# A nanobody against bacterial ribosomal protein uS3

Target, small ribosomal subunit protein uS3: MGQKVHPTGIRLGISTDWNSKWYANSKEFSKFLMEDIKIRDYLKKKLKHASVSKILIERPTKEVVITVFSSRPGIVIGKKGEDIEKYREKISSILGASKDQVKLNVKEIRKPELDAQLVSEGIAQQLERRIMYRRAMKRAVTNTMRLGAFGIKVNVAGRLNGAEIARSEWYREGRVPLHTLKAKIDFGFSEALTTYGIIGIKVWIFHEDEKQGNEKEQTKGNPNKNNNGEK

Starting nanobody: QVQLQESGGGLVQPGGSLRLSCTASESLSTLSIMGWYRQISGKERELVARIGISKGLTDYSDSVKGRFTITRDNTKNTVYLQMNSLKRGDTAVYYCNADLRESPSDAGIWGQGTQVTVSS

The two are predicted to dock like this:
């Protein structure tokens, strides 16, 4: 397996989907960056059991709006919202801001098999439980394709099955247009610690066109037909 | 583009210590795995230590386990290699390496290297 390297410029200019969406002058930039890091470290530690895909931080005006994407939002929210309010209070303390300036939202990921980050973490967990890497990879590819993804690529790299020499293996199914700047590829990365070292897991999932393009589904009919309409 | 800047190399006596630093030009969250490799004169580049940016998991080559420690500081976009109990065999050019998190291929980014010399 050769190391195929894309030209450096292809992935430059990744959109505002880099999990932080805000503007700042040079002095505020350093402050906001450090604050975002502290927020993410806190939430990643507290929510490691909540299947979190990403944490989006936005800073409209003087507010900080944090959105946690999870397939298990009930764990993030907690009983009657106790946990989410606790997190919001701690984040306010980290920022030195009033609670009115901090908003913490949770958005549900309904199909975790279509979320590249969650798929990558699922593979990592299987490898840590000593499931064979090819089985873990094939299972993930099959499940994601069944749920309607246009394509998926899975890559694992490291000392696979304890081999002395690290190597990279991948499976791909469907279309994964990694060379197209307009294509929105859902990407996830996770790590598995084995007795032989770190195995890195990267997952790319290609869905239908962007939401802007998909907003016309309602006028053209839904390819996912209702169970009521078949007969 | 992400760039890597190494520092901290130099001359040290056997048994001494050095700390290498590798600062990324962007947030470490844009990377997946960072690490240190070294090239001993006349040999191929070899792994020294790696750290996963997501979970902070580390691994080390057998030749440095127990003597070298890799750590990270997300607020400074920096990964450190603390090298203790240095031996003459550790003399090499040490390179920082990083993989881009969202690259469609695993095109590694390399720093220019920093010389570590252990001499008696």
């Amino acid at each position: 397996m050769g190391q195929k390297v894309h030209p450096t410029g292809i992935r430059l200019g990744i959109s505002t989907d880099w999990n932080s969406k805000w503007y700042a002058n040079s002095k505020e930039f350093s402050k906001f960056l450090m604050e975002d890091i502290k927020i993410r470290d806190y939430l990643k530690k507290k929510l490691k059991h909540a299947s979190v895909s990403k944490i989006l931080i936005e800073r409209p005006t003087k507010e900080v709006v944090i959105t946690v994407f999870s397939s298990r939002p009930g764990i993030v929210i907690g009983k009657k919202g106790e946990d989410i309010e606790k997190y919001r209070e701690k984040i306010s303390s980290i920022l030195g801001a009033s609670k009115d300036q901090v908003k913490l939202n949770v958005k549900e990921i309904r199909k975790p098999e279509l979320d590249a980050q969650l798929v990558s973490e699922g593979i990592a967990q299987q490898l840590e439980r000593r499931i064979m890497y090819r089985r873990a990879m094939k299972r993930a590819v099959t499940n994601t394709m069944r749920l309607g993804a246009f394509g998926i690529k899975v890559n694992v790299a490291g000392r696979l099955n304890g081999a002395e020499i690290a190597r990279s293996e991948w499976y791909r199914e469907g279309r994964v247009p990694l060379h197209t700047l307009k294509a929105k590829i859902d990407f996830g990365f996770s790590e598995a610690l084995t007795t032989y070292g770190i195995i890195g897991i990267k997952v790319w999932i290609f869905h239908e066109d962007e939401k802007q393009g998909n907003e016309k589904e309602q006028t053209k009919g839904n390819p996912n037909k209702n169970n009521n309409g078949e007969k | 583009q992400v760039q890597l800047q190494e520092s901290g190399g130099g001359l040290v006596q056997p048994g001494g210590s050095l700390r290498l630093s590798c600062t990324a030009s962007e947030s470490l969250s844009t990377l997946s795995i960072m690490g240190w490799y070294r090239q001993i004169s006349g040999k191929e580049r070899e792994l020294v230590a790696r750290i996963g940016i997501s979970k902070g998991l580390t691994d080390y080559s057998d030749s440095v386990k127990g003597r070298f420690t890799i750590t990270r500081d997300n607020t400074k976009n920096t990964v450190y290699l603390q090298m203790n109990s240095l031996k003459r065999g550790d003399t090499a050019v040490y390179y920082c390496n990083a993989d881009l998190r969202e690259s469609p291929s695993d095109a590694g980014i390399w720093g220019q290297g920093t010389q570590v010399t252990v001499s008696s």

The site centres on the target's strands, around F187 to L193 and I198 to K202. The binder's CDR2 hydrogen-bonds to E191 and lies against L193 and I198, CDR1 rests on F189, and CDR3 reaches F187, K202 and the loop residue L178. Numbering is sequential along each chain, with no antibody scheme applied.

All structures and binding outcomes here come from computation, and none has been measured. Each step is compared with the parent, the best design up to that point.

## CDR2 and CDR3 across the strands

The first step pairs G to R at position 52 with T to G at position 58, and predicted affinity is much lower. Both CDR2 residues only graze the target in the parent, G52 near E191 and I198, T58 near L193 and I198. The variant has no reliable pose. Arginine may be too large for the glycine's space, or the new glycine may loosen the loop, but the effects cannot be separated.

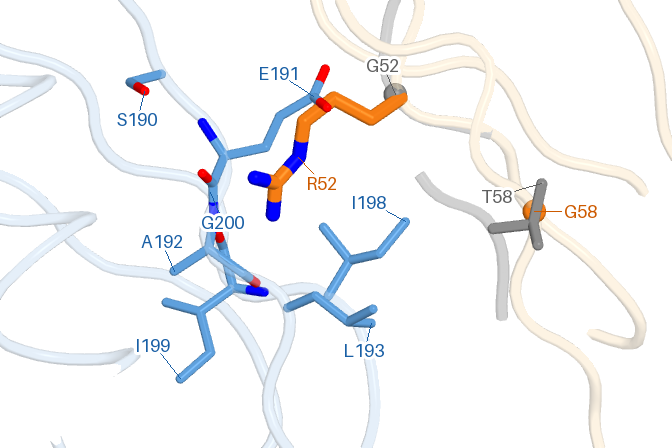
G to R at 52 and T to G at 58, laid onto the parent's pose near target E191, L193 and I198, with old side chains gray, new ones orange and target residues blue. These views use one predicted model apiece and draw its polar contacts as dashes; the discussion ignores those that don't recur across predictions.

With P to R at position 104, predicted binding is sharply reduced. The CDR3 proline sits against target L178, and the model cannot place the arginine variant with confidence. A long, positive side chain seems a poor substitute here, so the parent stays.

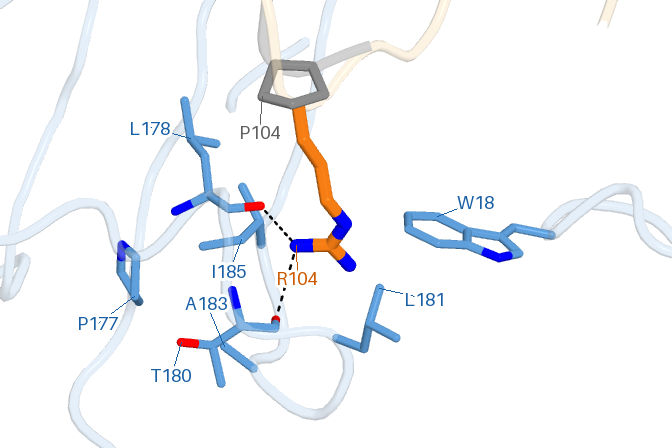
P to R at 104, with target P177, L178 and T180.

Combining L to I at position 57 with A to L at position 107 also gives a much lower predicted affinity. L57 lies against target E191, L193 and I198, whereas A107 in CDR3 has no lasting contact. That makes 57 the likelier culprit, though a double substitution without a dependable pose cannot settle it.

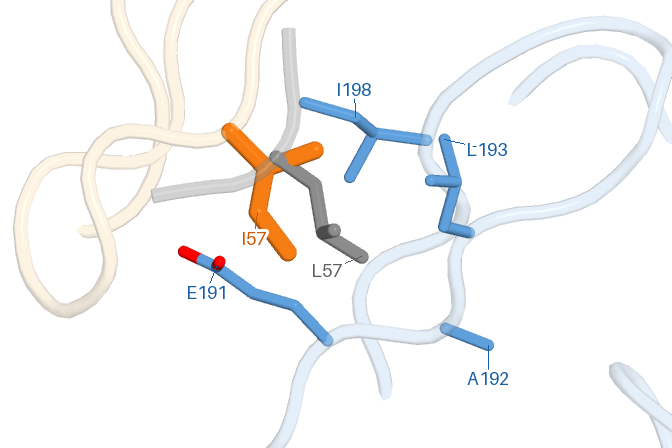
L to I at 57, with target E191, A192, L193 and I198.

Substituting E to G at position 102 reduces predicted binding. The CDR3 glutamate rests against target F187, and the variant's placement is uncertain. Glycine leaves no side chain to cover the ring and adds flexibility, either of which could be costly.

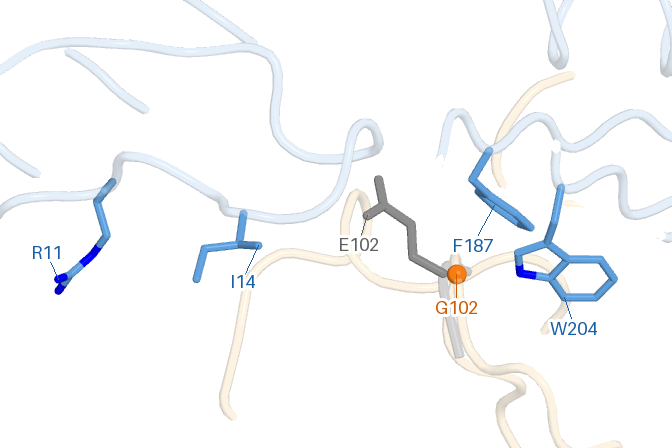
E to G at 102, with target I14, F187 and W204.

Next comes T to D at position 58, for which predicted affinity is far lower, with no trustworthy pose. The threonine's faint contact with target L193 and I198 does little to explain so large a loss. Charge beside these hydrophobic residues may be unwelcome, or the β-branched threonine may support the shape of CDR2.

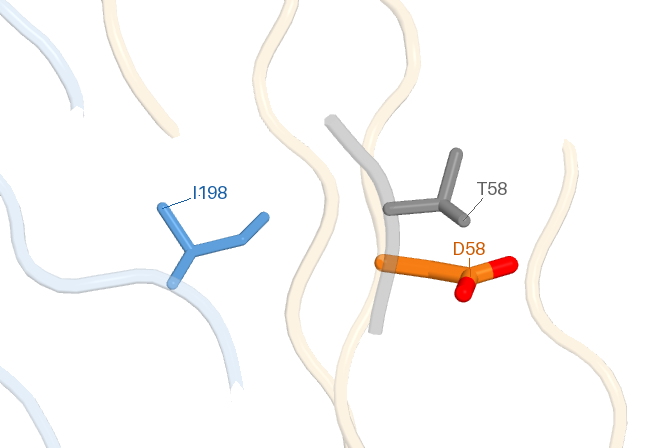
T to D at 58, beside target I198.

With P to D at position 104, predicted binding is improved, and this variant becomes the parent. The aspartate keeps the contact with target L178, adds packing against W204 and forms a salt bridge with K153. Binder R101 also gains a backbone hydrogen bond to K202. A short acid appears to suit a spot within reach of a lysine, which would also account for arginine faring badly there.

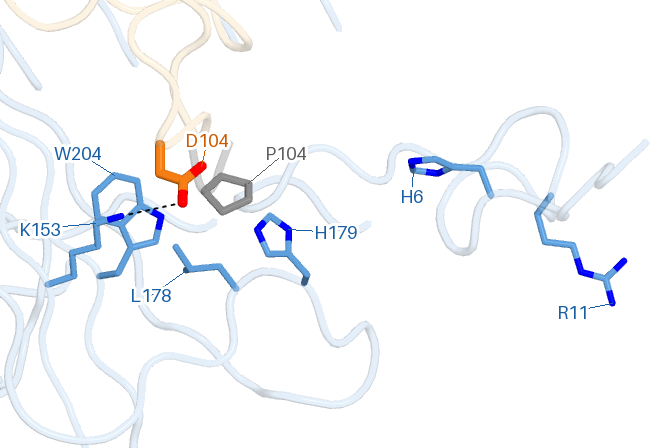
P to D at 104, with target K153, L178 and W204.

## CDR1 and CDR2 around F189, E191 and I198

Two aromatic substitutions, S to F at position 32 and G to Y at position 52, leave predicted affinity much lower. In the parent, S32 of CDR1 touches target F189, and G52 just brushes E191 and I198. No convincing pose emerges for the variant. Either ring could crowd the interface and hold the binder off the strands.

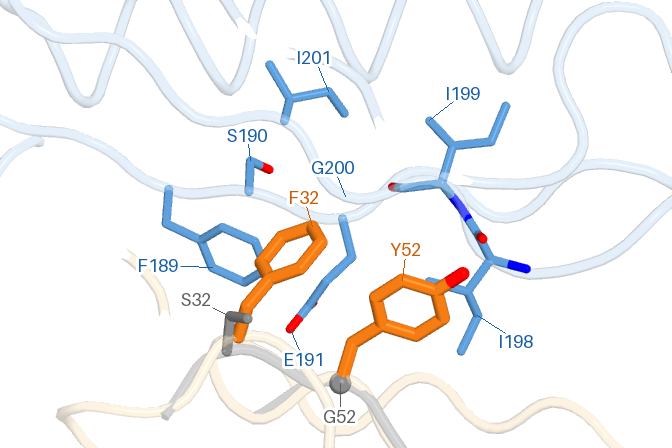
S to F at 32 and G to Y at 52, laid onto the parent's pose near target F189, E191 and I198.

When G to Y at position 52 is paired with R to K at position 50, predicted binding is again greatly reduced. R50 in CDR2 hydrogen-bonds to the backbone of target I198, and lysine keeps its charge but has less reach. There is no reliable pose to inspect. Every variant with a large residue at 52 has fared badly, suggesting a lack of room, although each carries another substitution.

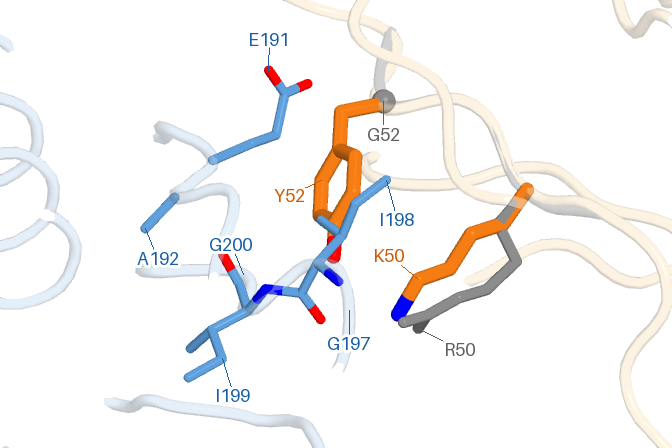
G to Y at 52 and R to K at 50, laid onto the parent's pose near target E191, G197 and I198.

For I to H at position 53, predicted affinity is lower. The backbone hydrogen bond from this position to target E191 survives, but its CDR2 neighbours suffer: S54 comes off F189, and K55 loses its packing on E191 and a hydrogen bond to S190. Replacing an aliphatic side chain with a polar ring probably shifts how the loop sits.

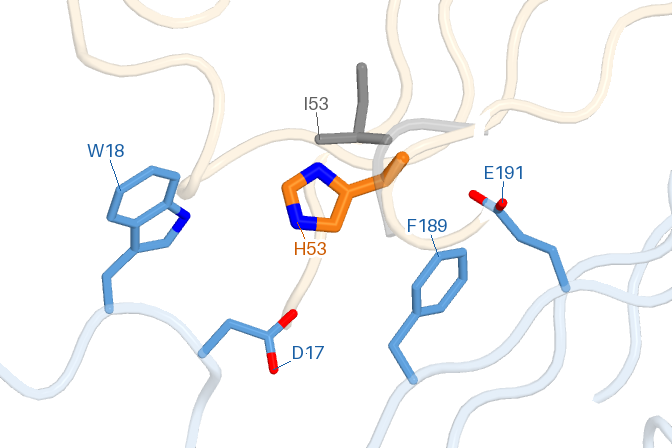
I to H at 53, with target D17, W18, F189 and E191.

The step combining I to L at position 33 and I to T at position 53 reduces predicted binding too. In CDR1, I33 has only glancing contact with target F189, I198 and G200 in this parent, while L33 settles against I198. T53 keeps the backbone bond to E191, and binder E102 gains one to W204. However, K55 loses the same contacts as it does with histidine, and R101 loses its bond to K202. A polar residue at 53 may again be unsettling CDR2, though the leucine could share the blame.

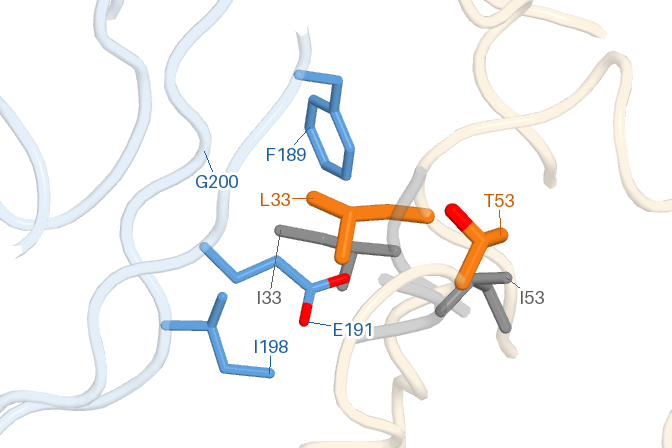
I to L at 33 and I to T at 53, with target F189, E191, I198 and G200.

On its own, L to I at position 57 gives a far lower predicted affinity. Isoleucine still contacts target L193 and I198 but no longer packs against E191. The two side chains are isomers, so shape is the likely cause: branching closer to the backbone seems to prevent the residue from spanning this patch. This substitution could be enough to explain the earlier loss alongside position 107.

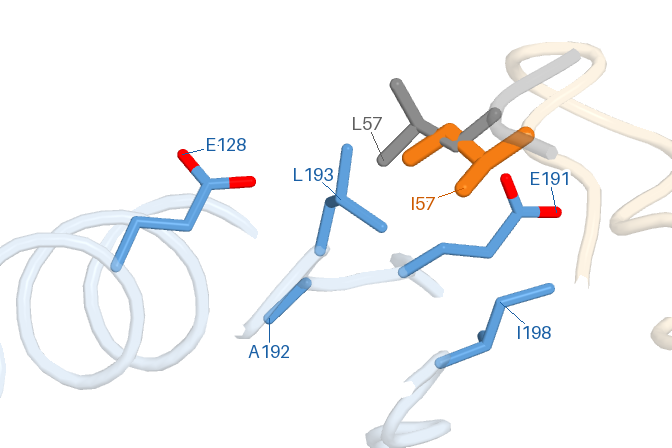
L to I at 57, with target E128, E191, L193 and I198.

Taking S to G at position 54 together with L to I at position 57, predicted binding is strongly reduced and the pose is unresolved. The parent's S54 touches target F189 and makes a backbone hydrogen bond to E191. Since the isoleucine is so costly alone, we learn only that glycine does not rescue it.

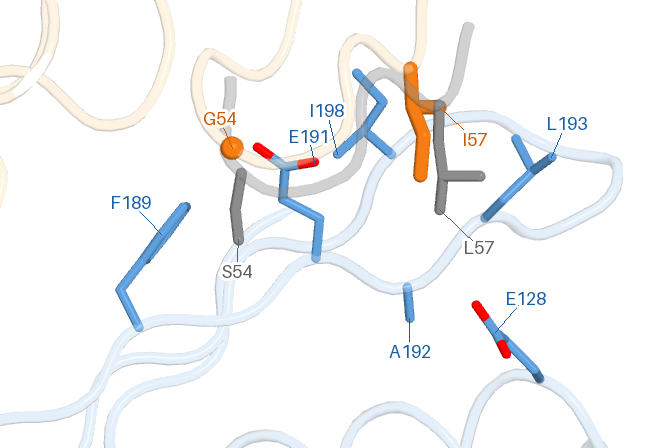
S to G at 54 and L to I at 57, with target F189, E191, L193 and I198.

## CDR3 near K202 and F187, and CDR2 at E191

After S to D at position 103, predicted affinity is lower. Both residues make a backbone hydrogen bond to target K202, so the contacts do not explain the loss. The acid gains no salt bridge with that lysine, and may be uncomfortable between the binder's own E102 and D104.

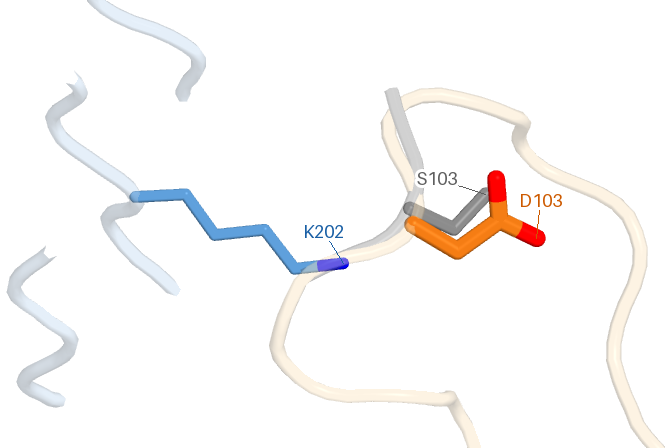
S to D at 103, beside target K202.

Pairing I to L at position 53 with E to Y at position 102 improves predicted binding, and both substitutions pass into the new parent. L53 keeps the backbone bond to target E191. Where the glutamate packs only on F187, the tyrosine also lies against I14 and S15 and hydrogen-bonds to T16, including its backbone. A ring with a polar tip is well suited to bridging a hydrophobic patch and this loop.

Elsewhere, binder S54 gains a hydrogen bond to the F189 backbone, while K55 loses its bond to S190 and D99 loses a salt bridge with K202. The new contacts point toward the tyrosine, but the gain belongs to the pair.

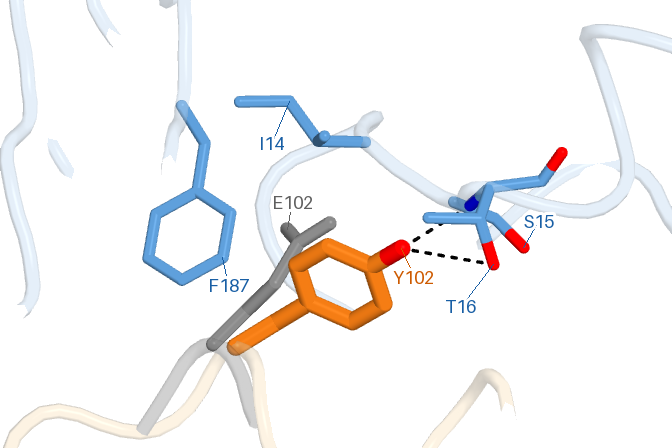
E to Y at 102, with target I14, S15, T16 and F187.

With Y to D at position 102, predicted affinity is lower and the parent is retained. Aspartate still touches target F187 but gives up I14, S15 and T16, and the return of binder D99's salt bridge with K202 does not compensate. This supports a real contribution from the tyrosine's reach, while leaving the effect of L53 alone unknown.

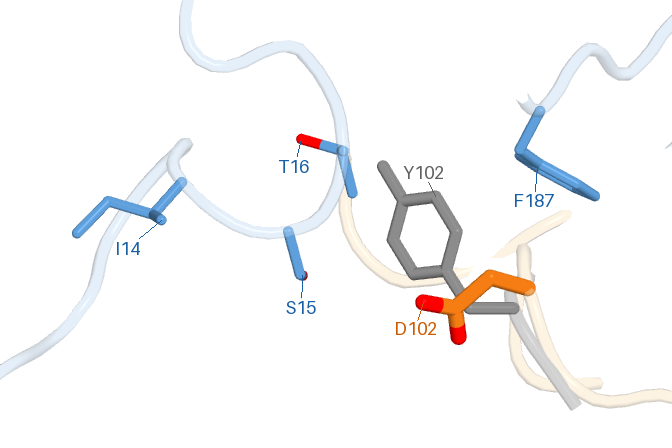
Y to D at 102, with target I14, S15, T16 and F187.

## The complex and what the target wants

The best design overall is: QVQLQESGGGLVQPGGSLRLSCTASESLSTLSIMGWYRQISGKERELVARIGLSKGLTDYSDSVKGRFTITRDNTKNTVYLQMNSLKRGDTAVYYCNADLRYSDSDAGIWGQGTQVTVSS

It carries L53, Y102 and D104, and its predicted affinity is much higher than that of the starting nanobody, with moderate confidence in the modelled interface. Here D104 packs against target L178 and W204, but its salt bridge with K153 is no longer seen, so that interaction is tentative.

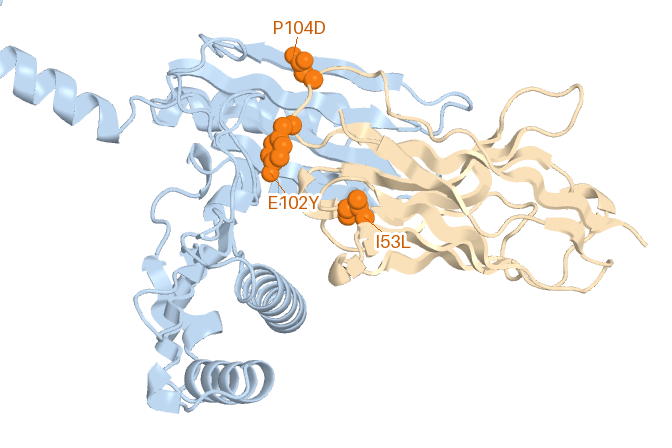
The final complex, with the target pale blue, the binder pale orange and side chains that differ from the start as orange spheres.

The predictions favor a binder whose CDR2 fits closely along the target's strands. Positions 53 to 55 hydrogen-bond to E191, and leucine at 57 spans E191 to L193 and I198. They favor keeping R50, G52 and T58, with an aliphatic residue at 53, although the evidence for 50 and 52 comes only from paired substitutions. In CDR3, backbone bonds hold target K202, and the preferred side chains are tyrosine at 102 to reach from F187 to T16, serine at 103, and a short acid at 104 beside L178 and W204.

The predictions argue against isoleucine at 57, aspartate at 58 or 103, glycine or aspartate at 102, and arginine at 104. Polar residues at 53 and bulk at 52 also look best avoided.